# Mutating a minibinder against a Flavobacteriaceae carboxyltransferase domain

The surface this binder covers is mostly loops, with a few strand residues, and it mixes aromatic rings and prolines with polar and charged groups. It belongs to a carboxyltransferase domain-containing protein from Flavobacteriaceae.

Target sequence: MQFSVVPYGESAFLIKFKDEISKDIHLKVKACYQQLKNMHIHGVHSLIPAYNSVTIMFHQHEIESTTLKIFLENTPYEIAESELTKNIIEIPVCYEAPYALDMEYVSKHLGLTNKEIIALHTQKPYLVYMLGFAPGFMYLGGLDQRLHTPRKQTPRIQIPAGAVGLADQQTGVYPIVTPGGWQIIGQTPLTLFSKEKPGIVNMGDYVQFVPISVSEFEKIKKQ

Starting binder, a helical protein of 64 residues: MDEEFEEIIKNLFEFAKAMGMDPKEAFRMFIREVIKENKDYGNYEYIIEKLIEAFEKVYKEEYQ

In silico complex, binder last:
């Protein structure tokens, strides 16, 4: 398994795999993440997987950075056959105003009705390649080609947390409020992170979007 | 406008707490992604500058 370990500021390392969005790279990243998680390395307080990388955050006073780097470089990360378990998470999404900020533009640009866009977006589960933290988002593979939409010409300063978007060949969910240029077609009322449930959706899971009404959105948001 | 950027940073700090992240490290990761996603827009330097100002203000209020 080919990878490199690079510094990521003063108290983190990045384990990098080949720069591509693919099932092969996903399985390598997942294997790396799960093996490091199971080792409970003293001084490491966070592991953050991405589409081709794992970020390792540590306390400098609890472990020497050079020692940790050597350990990370010499760990044999291997894909186990048991890693093929699939978990499908349903994410409710309101594709209606006021949550579908760019649906009119997307509908016009693609020559599709709102109903057709929603049907294509919700027709199948998507593989989660990467979890977005700040300013990241849920990186999903398998977007139907008919939904490929260019980024906005001018970014929004505040994309709301839970916003569901399209950008070129990609779809995803913004986990936090961030500036960005994705076309927003809906919003989920779910909080995708918390101390009680640090990850509702994990890398390697599948996401199925489920359309909900405005009233259903508001009901879930209040829970 | 300044309130919009402050709100972004407050939400980032809620995320950092939920994930057990140091807020300075969370901001560093956040700002690198904002740069990556926005560097081709004409107003990107303005966005970055305001996010840094907002970070300094909110950090002082919440962690100082």
């Amino acid at each position: 398994m080919q990878f490199s370990v690079v510094p990521y500021g003063e108290s983190a390392f990045l384990i990098k795999f080949k720069d591509e969005i693919s099932k092969d790279i996903h399985l390598k990243v997942k294997a790396c993440y799960q093996q490091l998680k199971n080792m409970h390395i003293h001084g490491v307080h966070s592991l953050i997987p991405a589409y081709n990388s794992v970020t390792i955050m540590f306390h400098q006073h609890e472990i020497e950075s050079t020692t940790l780097k050597i350990f990370l470089e010499n760990t044999p990360y291997e894909i186990a056959e048991s890693e093929l378990t699939k978990n499908i998470i349903e994410i409710p999404v309101c594709y209606e105003a006021p949550y579908a900020l760019d649906m009119e533009y997307v509908s016009k640009h693609l020559g599709l009705t709102n109903k057709e866009i929603i049907a294509l977006h919700t027709q199948k589960p998507y593989l989660v390649y990467m979890l977005g933290f700040a300013p990241g988002f849920m990186y999903l593979g398998g977007l139907d080609q008919r939904l490929h939409t260019p980024r906005k010409q001018t970014p929004r300063i505040q994309i709301p947390a839970g916003a569901v978007g399209l950008a070129d060949q990609q779809t995803g969910v913004y986990p936090i409020v961030t500036p960005g240029g994705w076309q927003i077609i809906g919003q989920t009322p779910l909080t995708l992170f918390s101390k009680e449930k640090p990850g509702i959706v994990n890398m390697g899971d599948y996401v199925q979007f489920v359309p909900i009404s405005v009233s259903e959105f508001e009901k879930i948001k209040k829970q | 406008m300044d309130e919009e950027f402050e709100e972004i940073i407050k939400n980032l700090f809620e995320f950092a707490k939920a994930m057990g992240m140091d807020p300075k490290e969370a901001f560093r990761m956040f700002i690198r992604e904002v740069i990556k996603e926005n560097k081709d827009y004409g107003n990107y330097e303005y966005i970055i500058e305001k996010l840094i100002e907002a970070f300094e203000k909110v950090y002082k209020e919440e962690y100082q």

Every structure and binding outcome here is computed rather than measured. Each design mutates the baseline, meaning the best binder so far.

## 1. E7K, E33D, V34I

In the predictions, this trio appears to compromise binding severely. In the starting binder, Glu7 hydrogen-bonds to target Gln158, Val34 rests on target Pro179, and Glu33 has no steady partner. The mutant cannot be placed reliably, so its contacts cannot identify a culprit.

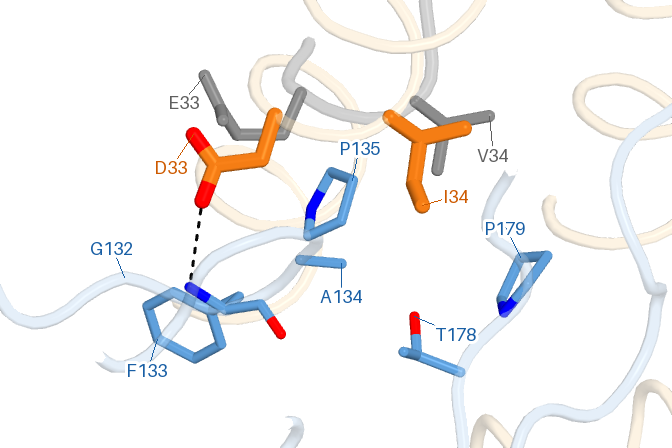
E33D and V34I near target Phe133, Thr178 and Pro179, with old side chains gray, new ones orange and target residues blue. The close-ups each come from a single predicted structure, whose polar contacts are dashed; the description keeps to bonds found in a majority of the models.

## 2. I8T, N43M

I8T with N43M makes predicted binding much weaker, leaving no dependable binding mode. Ile8, on helix 1, normally sits against target Ile157, Gln158 and Pro179, while Asn43 only grazes target Pro155. A smaller, polar threonine plausibly suits that largely greasy patch poorly, though neither mutation is tested alone.

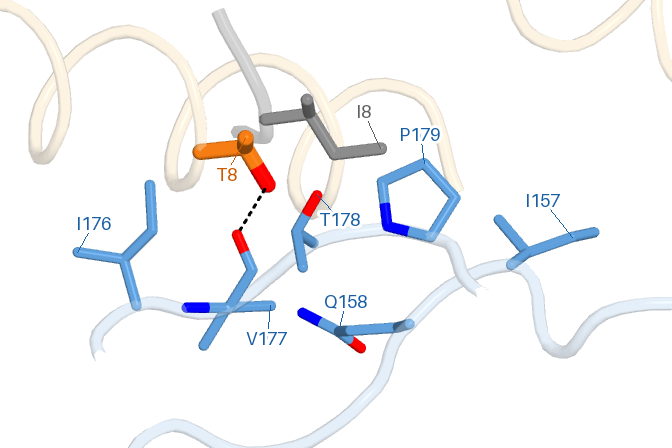
I8T beside target Ile157, Gln158 and Pro179.

## 3. F15I, E33V

Introduced into the baseline, F15I and E33V produce a loss in modelled binding. Phe15 touches target Phe133, Ile176 and Phe193, and isoleucine keeps only the last two. Val33 picks up target Phe137, and binder Met21 and Ala26 reach target Phe133, but these additions may not repay the lost ring.

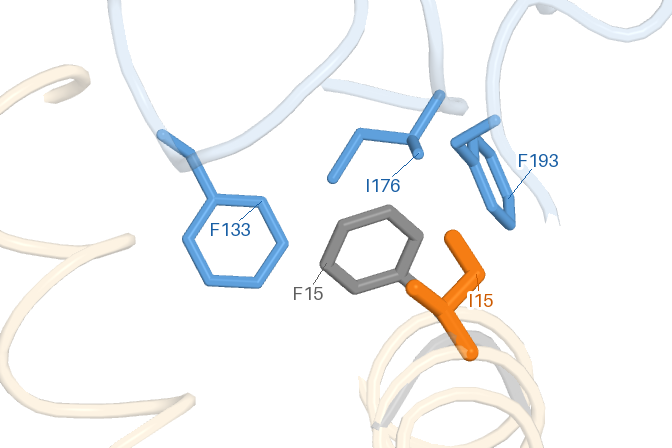
F15I near target Phe133, Ile176 and Phe193, with the old binder overlaid on the new pose.

## 4. F15Y, E33F

The thing to know about this pair is that it strengthens the predicted interaction. Tyr15 keeps the old ring's partners, adds target Ala134 and hydrogen-bonds to the backbone of target Pro135. On helix 2, Phe33 replaces an idle glutamate and meets target Phe133, Phe137 and Thr178. Either the hydroxyl or the extra aromatic packing could be responsible. Both mutations enter the baseline.

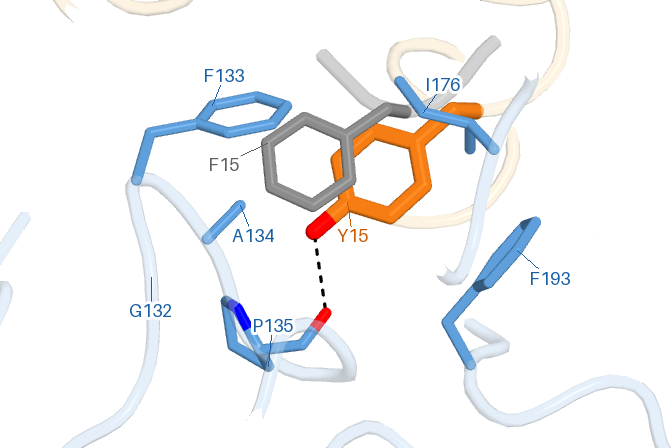
F15Y among target Phe133, Ala134, Pro135, Ile176 and Phe193.

## 5. Y15L, M19I, E37Q

These three appear to damage computed binding badly, and no credible complex emerges. Leucine cannot make Tyr15's hydrogen bond, and isoleucine reshapes a side chain lying against target Pro135 and Phe193. Binder Glu37 forms a salt bridge with target Arg151, which neutral glutamine cannot reproduce. Their separate costs are unknown.

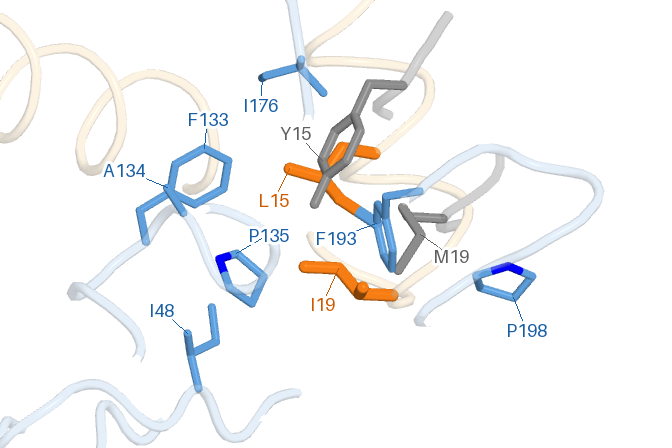
Y15L and M19I near target Phe133, Pro135 and Phe193.

## 6. F5N, N11K

Together, F5N and N11K make expected binding far weaker. In the baseline, Phe5 leans on target Ile157 and Asn11 hydrogen-bonds to the backbone of target Val177. Losing hydrophobic cover or adding a long, charged side chain could unseat helix 1, but the mutant's placement is too uncertain to tell.

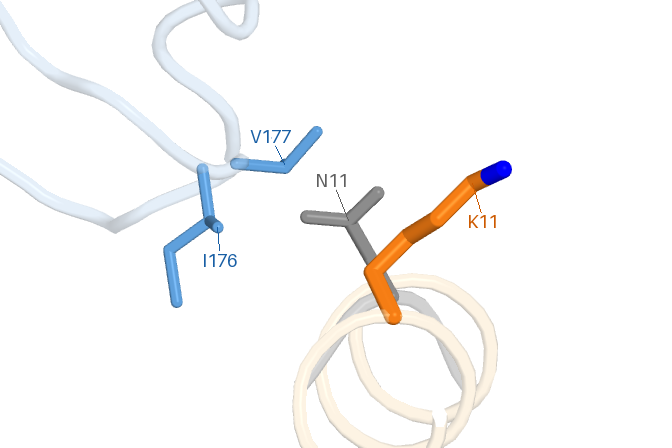
N11K beside target Ile176 and Val177.

## 7. I8A, A18V, E25Q

Added to the baseline, this set produces a large predicted loss, with no trustworthy pose. Ala8 removes most of the side chain that meets target Ile157 and Pro179, echoing design 2. Valine may also crowd the spot where Ala18 touches target Phe193 and shares a backbone hydrogen bond with target Lys195. Binder Glu25 has no stable contact to lose.

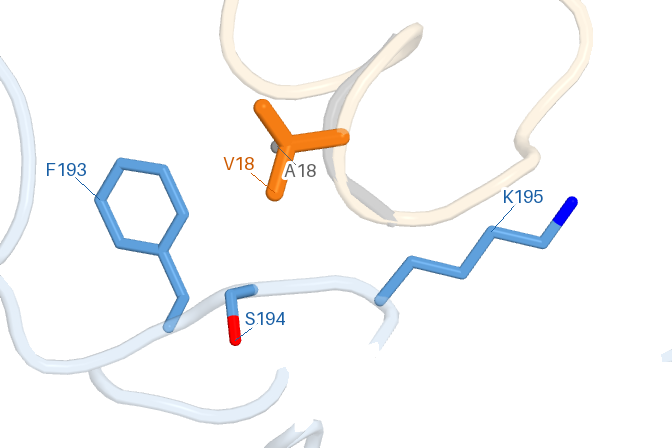
A18V near target Phe193, Ser194 and Lys195, with the variant overlaid on the earlier pose.

## 8. E7D, M29E, R32L

This combination leaves the modelled interaction about where it was. The shorter Asp7 gives up the hydrogen bond to target Gln158, Glu29 touches target Phe133 as methionine did, and neither Arg32 nor Leu32 engages steadily. These positions seem fairly tolerant, and the baseline stays.

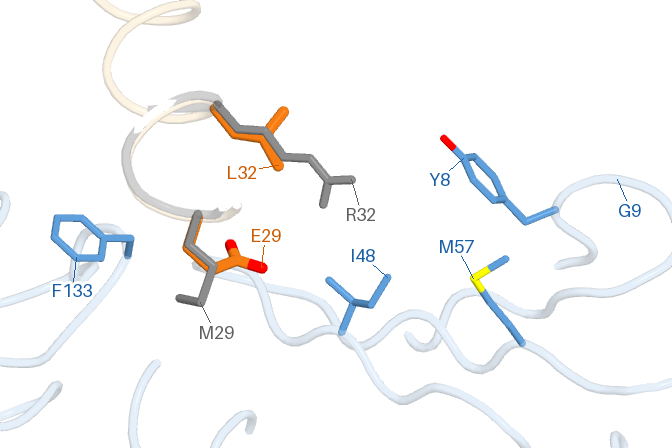
M29E and R32L near target Tyr8, Ile48, Met57 and Phe133.

## 9. N11S, A18S, M19I

By the computed result, these mutations appear neutral, and they are not kept. Ser11 still touches target Val177 but loses the hydrogen bond, while Ser18 preserves alanine's contacts. Ile19 retains target Phe193 and drops Pro135, Ser194 and Pro198, suggesting that methionine's long reach is dispensable. It also makes M19I a less likely sole cause in design 5.

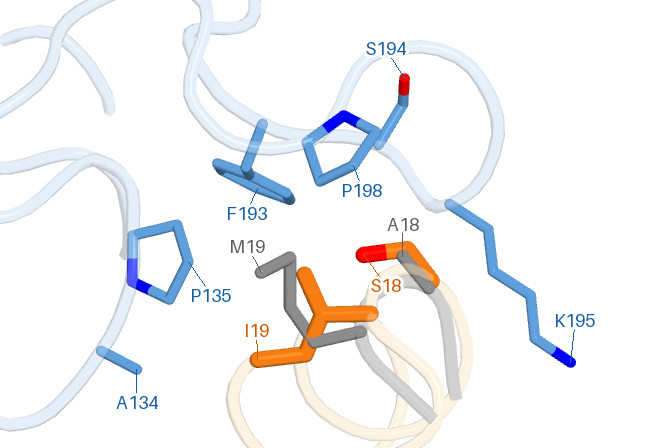
M19I and A18S near target Pro135, Phe193 and Lys195.

## 10. M19L, M29Y, F30V

These substitutions make predicted binding much weaker, and the binder finds no convincing position. Baseline Phe30 spans target Phe133, Ile176 and Thr178, so valine could leave a hollow. The bulkier Tyr29, where methionine meets target Phe133, or the reshaped Leu19 may contribute too.

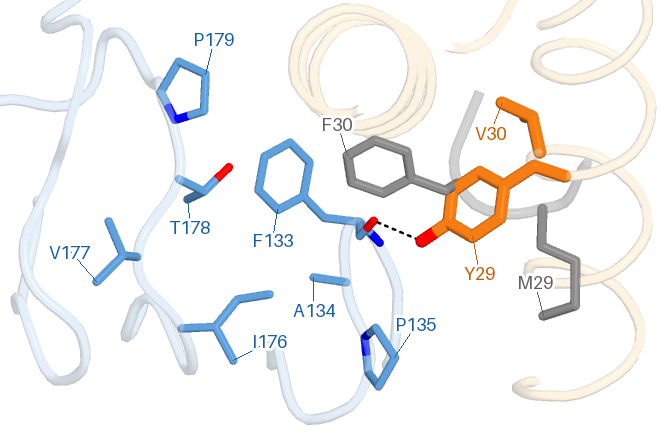
M29Y and F30V near target Phe133, Ile176 and Thr178.

## 11. N11Q, F33G

Placed in the baseline, N11Q and F33G produce a drop in computed binding. Gly33 only brushes target Phe133 and Ala134, giving up the ring's packing, and glycine also tends to destabilize helices. Gln11 loses the hydrogen bond to target Val177. Design 9 tolerates losing that bond, so position 33 is the likelier cause.

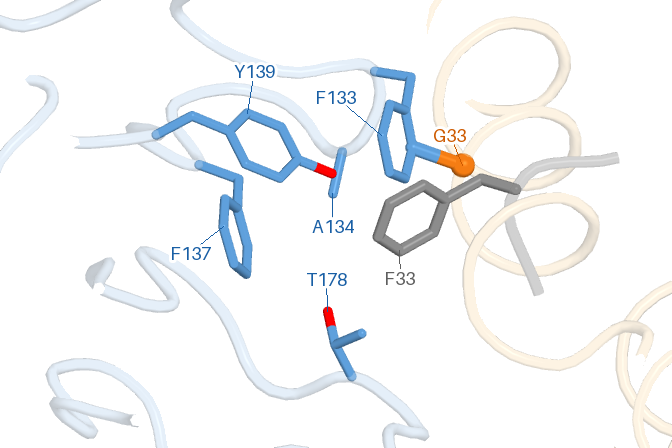
F33G beside target Phe133, Phe137 and Thr178.

## 12. M19V, N43E

The main point about M19V with N43E is that it strengthens the predicted interaction. Val19 keeps only target Phe193, Glu43 on helix 3 touches target Pro155 as asparagine did, and binder Phe33 gains target Tyr174. The contacts offer no clear explanation. Both mutations carry forward.

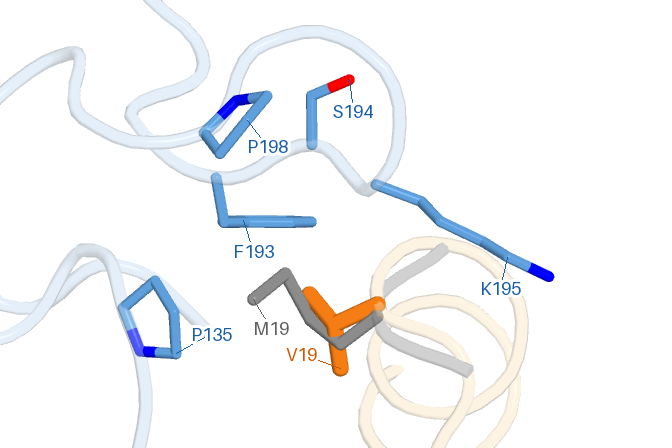
M19V near target Pro135, Phe193 and Pro198.

## 13. K17E, E56I

In the modelling, K17E and E56I appear to compromise binding. Neither position steadily touches the target, before or after. Elsewhere, binder Glu37 gains a hydrogen bond to target Tyr139 and binder Phe33 loses target Tyr174. An indirect effect through charge or folding is possible, but the contacts do not settle it.

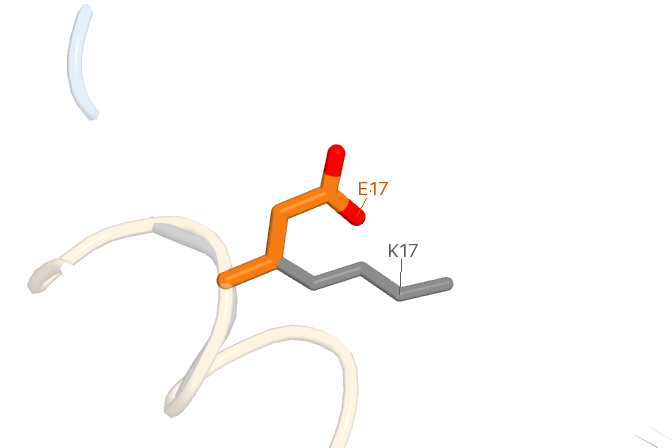
K17E with the old binder overlaid on the new pose and no target residue close enough to draw.

## 14. K36R, N38L, G42K

This trio makes predicted binding stronger. Asn38 hydrogen-bonds to the backbone of target Pro179, whereas Leu38 lies against target Pro179 and Gly180, a loop surface that may suit nonpolar cover. Arg36, like lysine, only skims target Tyr139, and position 42 stays unengaged. Leu38 shows the clearest contact change but is not tested alone. All three join the baseline.

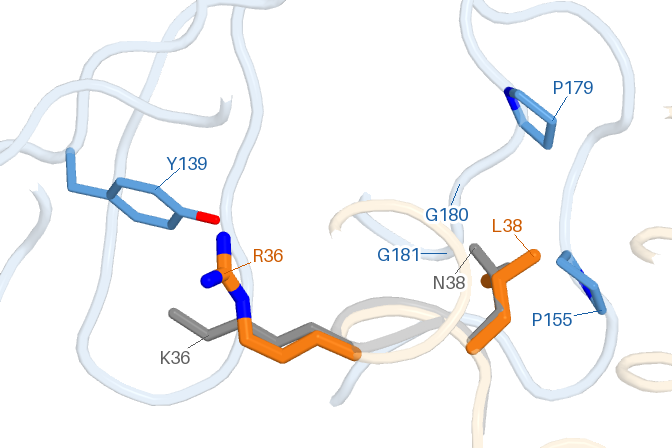
N38L and K36R near target Tyr139, Pro179 and Gly180, with the old binder overlaid on the new pose.

## 15. E7D, V58L

Introduced into the baseline, E7D and V58L produce essentially no net change in expected binding. Asp7 again loses the hydrogen bond to target Gln158, and position 58 has no steady target contact either way. Extra packing elsewhere, including binder Glu4 on target Ile157, may compensate. Neither mutation is kept.

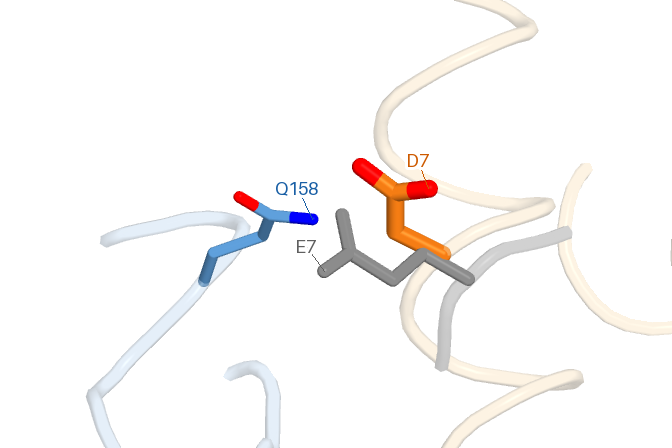
E7D beside target Gln158.

## What this target wants

The best binder is design 14, predicted to bind far better than the start. It carries F15Y, M19V, E33F, K36R, N38L, G42K and N43E.

Final sequence: MDEEFEEIIKNLFEYAKAVGMDPKEAFRMFIRFVIRELKDYKEYEYIIEKLIEAFEKVYKEEYQ

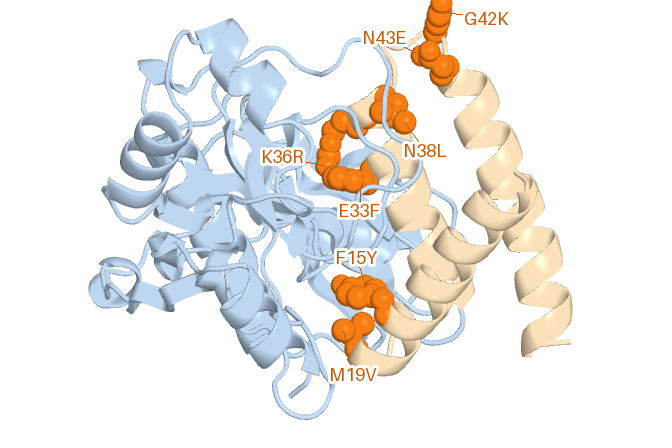
The final complex, with the target pale blue, the binder pale orange and side chains that differ from the start as orange spheres.

The predictions favor aromatic side chains at binder positions 15, 30 and 33, covering target Phe133, Phe137, Ile176 and Phe193. Tyr15's hydrogen bond is absent from the final model, so its packing is the more consistent feature. Around target Ile157 and Pro179, they favor a hydrophobic set of binder Phe5, Ile8, Val34, Leu38 and Ile47. Compact residues at binder positions 18 and 19 suffice beside target Phe193.

Among the polar contacts, binder Glu37 keeps its salt bridge with target Arg151, and the never-mutated Tyr41 keeps its hydrogen bond to the backbone of target Lys152. The hydrogen bonds from binder positions 7 and 11 look more negotiable.

Because every mutation comes with others, advice on single positions is inference. With that caveat, the predictions favor avoiding smaller residues at binder position 8, loss of the rings at 15, 30 or 33, a neutral residue at 37, and lysine at 7 or 11.